User: A phenylalanine sits on a strand in this site on an amine oxidase from Nostocales. How does my minibinder meet it?

Target: MDMLDGLYILDENQQPIAPTTLEQWSKWRKDDNNLQVDLSIFSWGKVSTIFLGKDYSNFPNQEPQLFETMVFGGEHNGQFRRYSTWEQAVQGHKEVCMLVKAIGEKES

Starting binder: SEELKEKVKKLVEILREKVKKNFPKIDFDEVFSVSLKDGRPYLIMSDLFQNPNKDNETIEKIIGIIEGLAKELGLNYEKFYEPQAIIVRFI

The predicted pose of the binder on its target:
């Protein structure tokens, strides 16, 4: 059970839950469709938001950081944001997409 | 510096040809991106979620190619392993 600390899968309502076994967690994560929240393709690159399957928080008592948006290409290449819930990740993806589109349009 | 940028540009050109030859199922422009942050070039290799060649062996071979090219071109760098990407920052 201690080997499962900080590991998560998603239930049918996209809510993070503890896996029952390490094998369940490992098998569940191999299906990329289980991990993807959103993917937006642009002429210059992409914005990808996924479920991380484990907690990337850096501090005790921080809310778990279980989702991530990352920007590939363009002026914001390599920038990322992390979130604790599916709903935050969905909204965060939209916000990042709006930011990168607005800046790119004004600077091009 | 301009020398750093030119060396990284050369590295990327050679890397593109090596990946095309040795891993033809990989779309280079889909997987790799290069950017400049605070005057330093960054090479980002995205996680290959939808690529049929996604596996640790392929990823490590490509990293080895990048590191070998950096040594040949006299480039110093740092590697960062992130959830969706491997990032190489040139110094």
């Amino acid at each position: 059970m201690d080997m499962l600390d900080g590991l998560y899968i998603l239930d049918e309502n996209q809510q993070p839950i503890a896996p029952t076994t390490l094998e369940q967690w490992s098998k569940w994560r191999k299906d990329d469709n289980n991990l993807q929240v959103d993917l937006s393709i642009f002429s210059w690159g992409k914005v990808s938001t996924i479920f991380l399957g484990k907690d990337y928080s850096n501090f005790p008592n921080q809310e778990p950081q279980l989702f991530e948006t990352m920007v590939f290409g363009g002026e914001h290449n390599g920038q990322f944001r992390r979130y604790s819930t599916w709903e935050q990740a969905v909204q965060g993806h939209k916000e990042v997409c709006m930011l990168v589109k607005a800046i790119g349009e004004k600077e091009s | 510096s301009e020398e750093l940028k030119e060396k990284v540009k050369k590295l990327v050109e050679i890397l593109r040809e090596k990946v095309k030859k040795n891993f033809p199922k990989i779309d280079f422009d889909e997987v790799f991106s290069v950017s400049l942050k605070d005057g330093r070039p960054y090479l980002i290799m995205s996680d290959l979620f939808q690529n049929p060649n996604k596996d640790n062996e392929t990823i490590e071979k490509i990293i080895g190619i990048i590191e070998g090219l950096a040594k040949e071109l006299g480039l110093n760098y740092e590697k960062f392993y992130e959830p969706q990407a491997i990032i190489v920052r040139f110094i």

Reply: Binder I44 and S46 rest on that residue, target F72. Binder S33 and S35 hydrogen-bond to target N77, and binder Q84 to target S48 and E68. All structures and outcomes here are predictions, so experiments might disagree. Each design mutates the template, meaning the best binder so far.

User: Binder I44 contacts target F72 and N77, while E30, F49 and A85 graze target K46, D32 and M70/F72, respectively. Is binding better after E30->D, I44->V, F49->V and A85->K?

Reply: No, it's predicted to be far worse, with no reliable pose. Lysine's charge may suit the hydrophobic patch poorly, but no mutation is isolated.

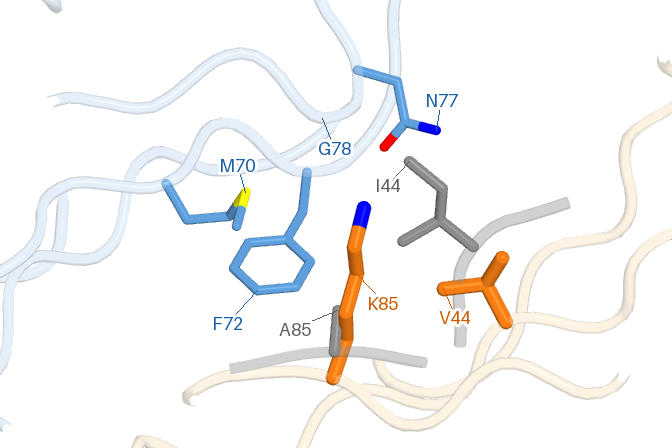
A85->K and I44->V, old side chains gray and new orange, with target M70, F72 and N77 in blue. Only one of the repeated predictions is pictured each time, with dashes for its possible hydrogen bonds; the discussion ignores those that don't recur across predictions.

User: S33->E and Q84->G replace hydrogen-bond partners of target N77, S48 and E68. Stronger or weaker?

Reply: Much weaker in the prediction, and the placement is uncertain. Glycine cannot supply glutamine's side-chain bonds, a plausible cause, though S33->E may contribute.

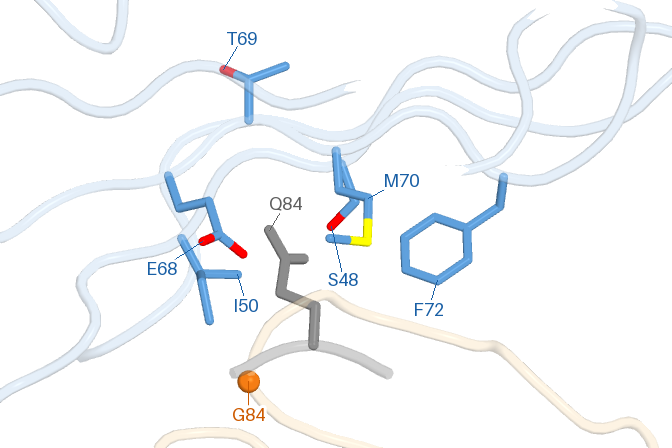
Q84->G with target S48, I50, E68 and M70.

User: Binder F49 only brushes target D32. Which way does F49->I move binding?

Reply: Predicted binding stays about level, so the template stands. I49 packs against target D32 and binder S46 bonds to target K46, but binder E82 loses its salt bridge to target R82. These may cancel.

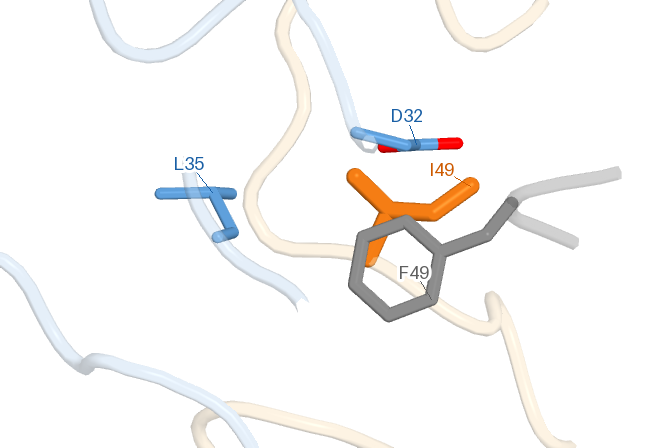
F49->I overlaid near target D32 and L35.

User: Binder S35 and I44 contact target N77, I44 and A85 border target F72, and P83 rests on target L52, Y56 and E68. How does S35->K, I44->S, P83->Y and A85->W compare with the template?

Reply: It is modelled to bind far more weakly, without a dependable pose. The large aromatics may crowd the interface, while serine offers less packing surface.

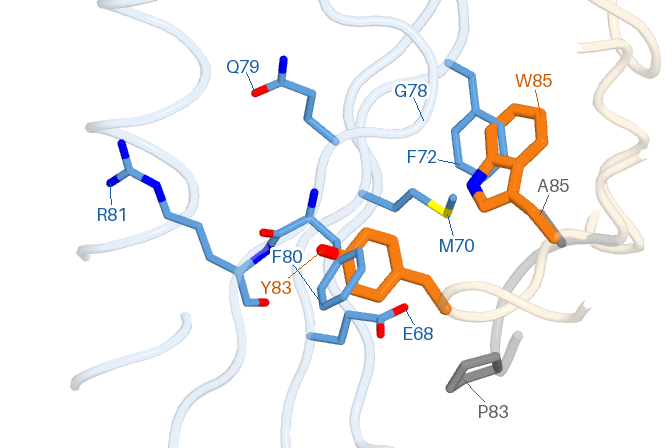
P83->Y and A85->W overlaid near target E68, M70, F72 and F80.

User: Binder E2, in the first helix, makes no lasting contact. Is binding lost with E2->K?

Reply: No, it's predicted to be roughly preserved. Lysine makes no lasting contact either, probably explaining why the charge reversal matters little. The template keeps E2.

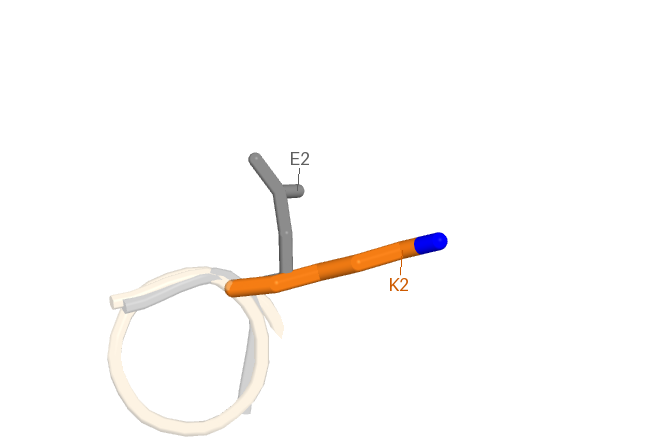
E2->K, with no target residue nearby.

User: Binder loop residue F49 grazes target D32, and strand residue E82 pairs with target R82. Is F49->G with E82->M favorable?

Reply: Yes, predicted binding improves, making this the template. The pose shifts, G49 has no stable contact, and M82 lies against target M70 and F80. Hydrophobic packing may outweigh the salt bridge, though glycine could also help.

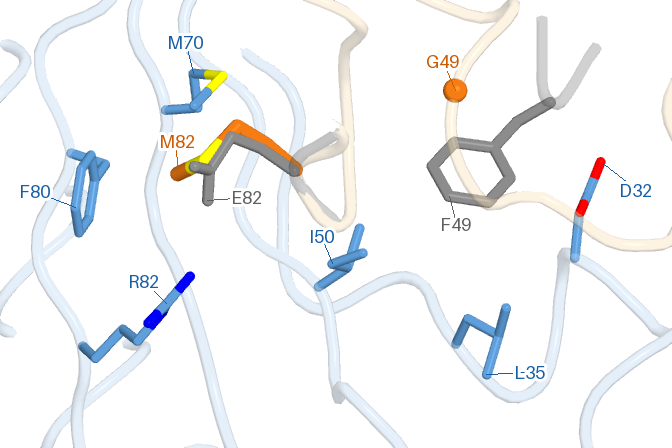
E82->M and F49->G with target D32, M70, F80 and R82.

User: Binder S35 touches target N77, S46 touches target F72, N51 bonds to target D32, and P83 still meets target L52, Y56 and E68. Is binding better after S35->T, S46->P, N51->K and P83->H?

Reply: No, it's computed to be much worse, and no trustworthy pose emerges. Proline may distort the binder's second strand, among other possible causes.

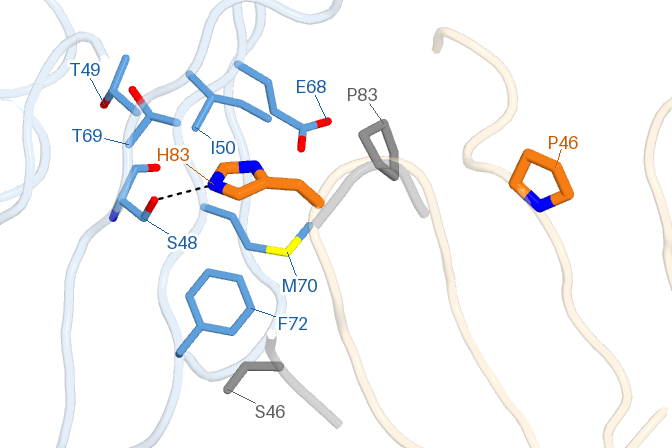
P83->H and S46->P with target I50, E68, M70 and F72.

User: Binder S35 leans on target N77, while Q84 bonds to target S48 and E68. With S35->E and Q84->H, stronger or weaker?

Reply: Far weaker, by prediction, with no settled pose. Histidine probably cannot reproduce glutamine's bonding geometry, but the glutamate may also hurt.

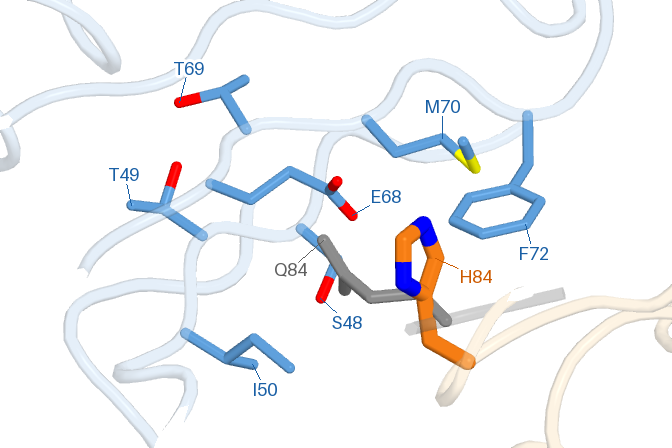
Q84->H overlaid near target S48, I50, E68 and M70.

User: Binder K37 grazes target Q79, I44 contacts target F72 and N77, and loop residues Q50 and K54 currently lack steady partners. Which way does binding go with K37->R, I44->V, Q50->K and K54->N?

Reply: Sharply upward in the prediction, and all four enter the template. R37 packs against target H76 and Q79 and bonds to target N77's backbone. V44 keeps both contacts, K50 skims the target, and N54 stays free. Binder S33 now touches target F72, and S35 bonds to target G74's backbone, as both rearrange their contacts with target N77. Arginine's reach may secure this target loop, though its share is unknown.

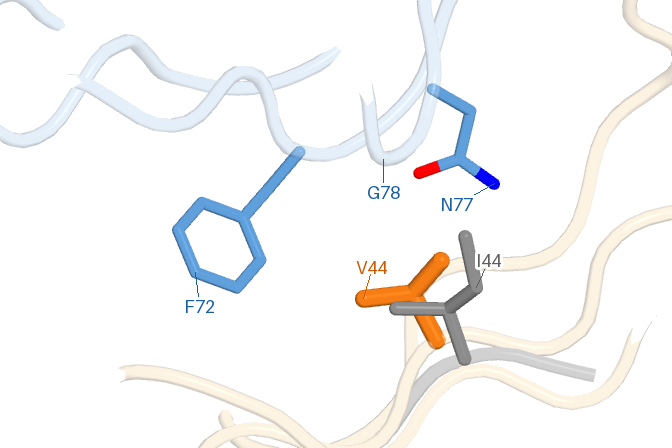
I44->V with target F72, N77 and G78.

User: Binder S35, on the first strand, now hydrogen-bonds to target G74 and N77. How does S35->H compare with the template?

Reply: It is expected to bind far more weakly. Histidine touches target G74, E75 and N77 but makes neither bond, and binder S33 and R37 lose some packing. A small hydrogen-bonding side chain seems to fit better.

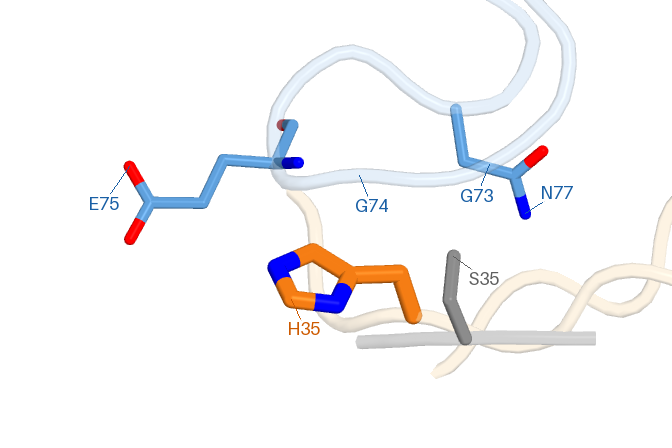
S35->H with target G74, E75 and N77.

User: Binder Y42, on the second strand, lies against target N77 and bonds to it through the backbone. Is binding lost with Y42->A?

Reply: Yes, predicted binding declines steeply. Alanine hardly reaches target N77, binder S35 loses target G74, and binder R37 loses target H76. The ring probably braces this whole region.

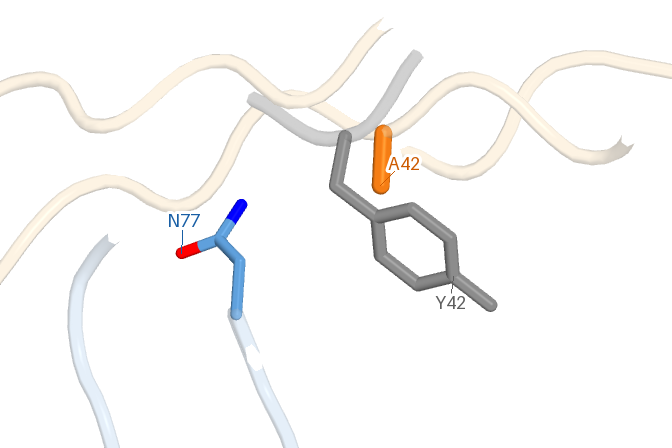
Y42->A with target N77.

User: Binder L36 skims target G74 and E75, and V44 sits against target F72 and N77. Is L36->V with V44->A favorable?

Reply: No, it's predicted to be strongly unfavorable. V36 loses steady contact, A44 only grazes its partners, and binder S33 and S35 lose target F72 and G74, respectively. Alanine may leave a gap, although L36->V could share the blame.

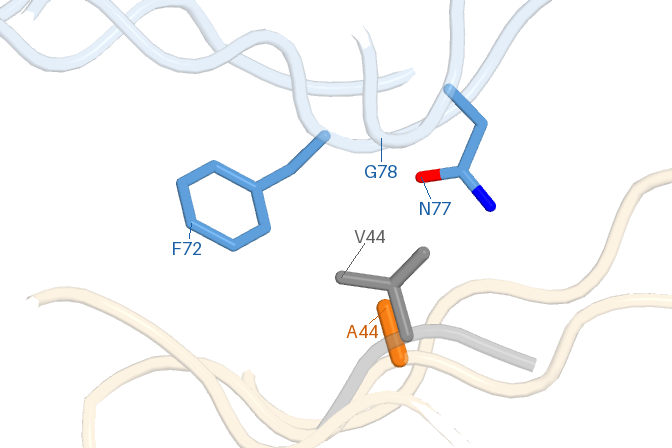
V44->A with target F72, N77 and G78.

User: Binder R37 contacts target H76, N77 and Q79; M82 contacts target M70 and F80; P83 meets target L52, Y56, E68 and R82; I87 touches target G78. Is binding better after R37->N, M82->I, P83->Y and I87->N?

Reply: No, modelled binding is far worse, with no credible pose. Shorter reach at 37 and altered packing elsewhere could each matter.

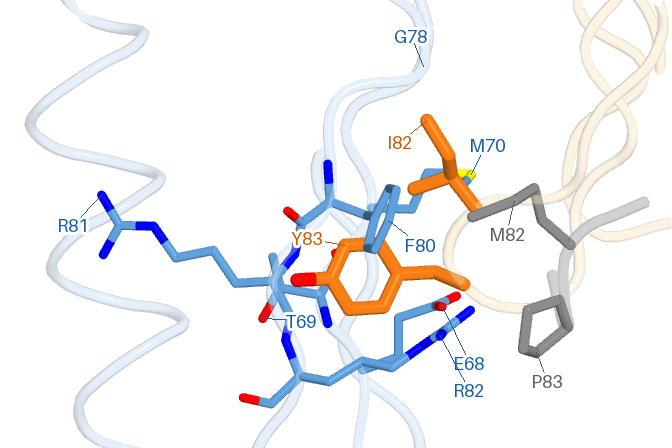
P83->Y and M82->I overlaid near target E68, M70, F80 and R82.

User: Binder loop residue D47 has no steady target partner. With D47->L, stronger or weaker?

Reply: Stronger, as predicted, so it becomes the template. L47 has no steady partner either, but neighboring binder L48 now packs against target F72. The effect looks indirect, perhaps through a reshaped loop.

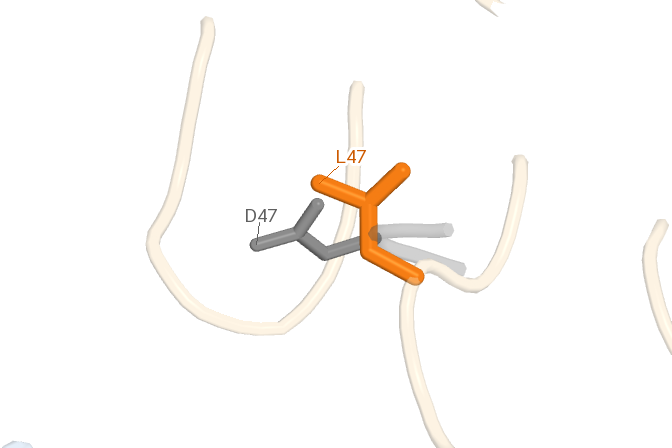
D47->L, with no target residue nearby.

User: Binder M82 rests on target M70 and F80, and Q84 bonds to target S48 and E68. Which way do M82->W and Q84->N move binding?

Reply: Steeply downward in the prediction, leaving the pose uncertain. Tryptophan may be too bulky, asparagine too short, or both.

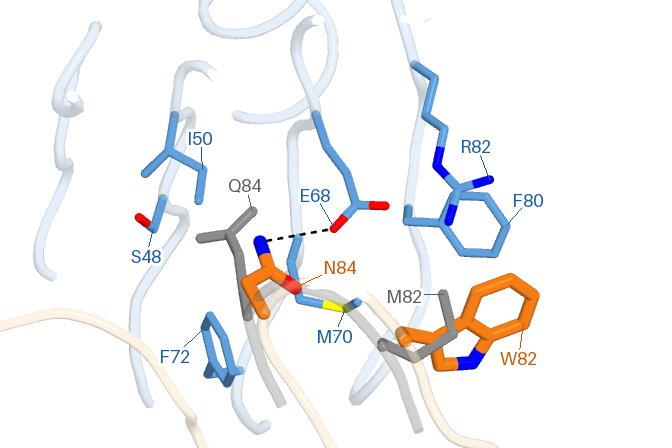
Q84->N and M82->W with target S48, E68, M70 and F80.

User: Binder S46 touches target F72, and Q84 adds packing on target S48, I50 and M70 to its bonds. How does S46->A with Q84->N compare with the template?

Reply: It is computed to bind much more weakly. A46 keeps target F72, but binder L48 loses it. N84 retains only packing on target I50 and bonding to target E68, while binder A85 picks up target M70. The shorter amide probably cannot span glutamine's network, though S46->A may contribute.

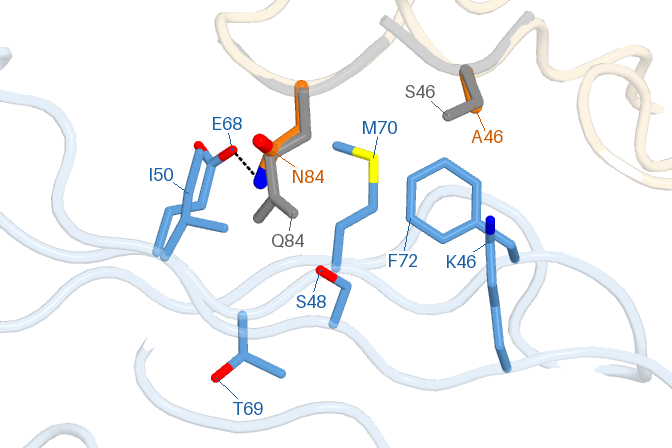
Q84->N and S46->A with target S48, I50, E68 and F72.

User: Which design is best overall, and what does this target want?

Reply: The best carries K37->R, I44->V, D47->L, F49->G, Q50->K, K54->N and E82->M. It is predicted to bind far better than the start, with a confidently modelled interface.

Final binder: SEELKEKVKKLVEILREKVKKNFPKIDFDEVFSVSLRDGRPYLVMSLLGKNPNNDNETIEKIIGIIEGLAKELGLNYEKFYMPQAIIVRFI

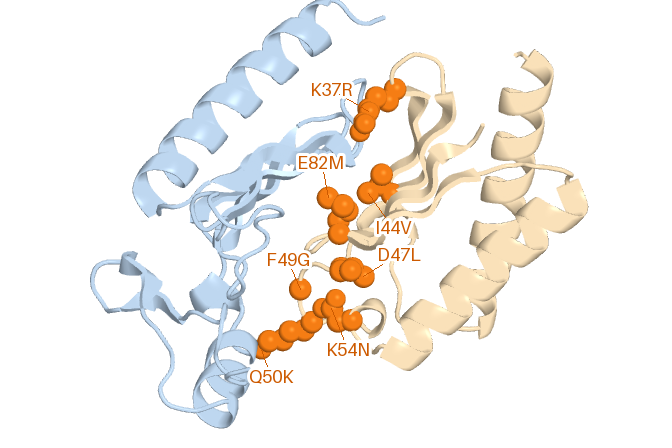
The final complex, with the target pale blue, the binder pale orange and mutated side chains as orange spheres.

The predictions favor a binder that holds the target's G74 to N77 loop with a small hydrogen-bonding S35, a long R37 and an aromatic Y42. They favor surrounding target F72 with binder S33, V44, S46, L48 and A85, apparently helped by leucine at 47. Further along, they favor flexible, hydrophobic M82 against target M70 and F80, compact P83 against target L52 and Y56, and Q84 reaching both backbone and side chains of target S48 and E68.

They argue most directly against histidine at binder position 35 and alanine at 42. Shrinking 44 below valine, putting proline at 46, enlarging 83 or 85, and replacing Q84 also look unfavorable, though that evidence comes only from combined mutations.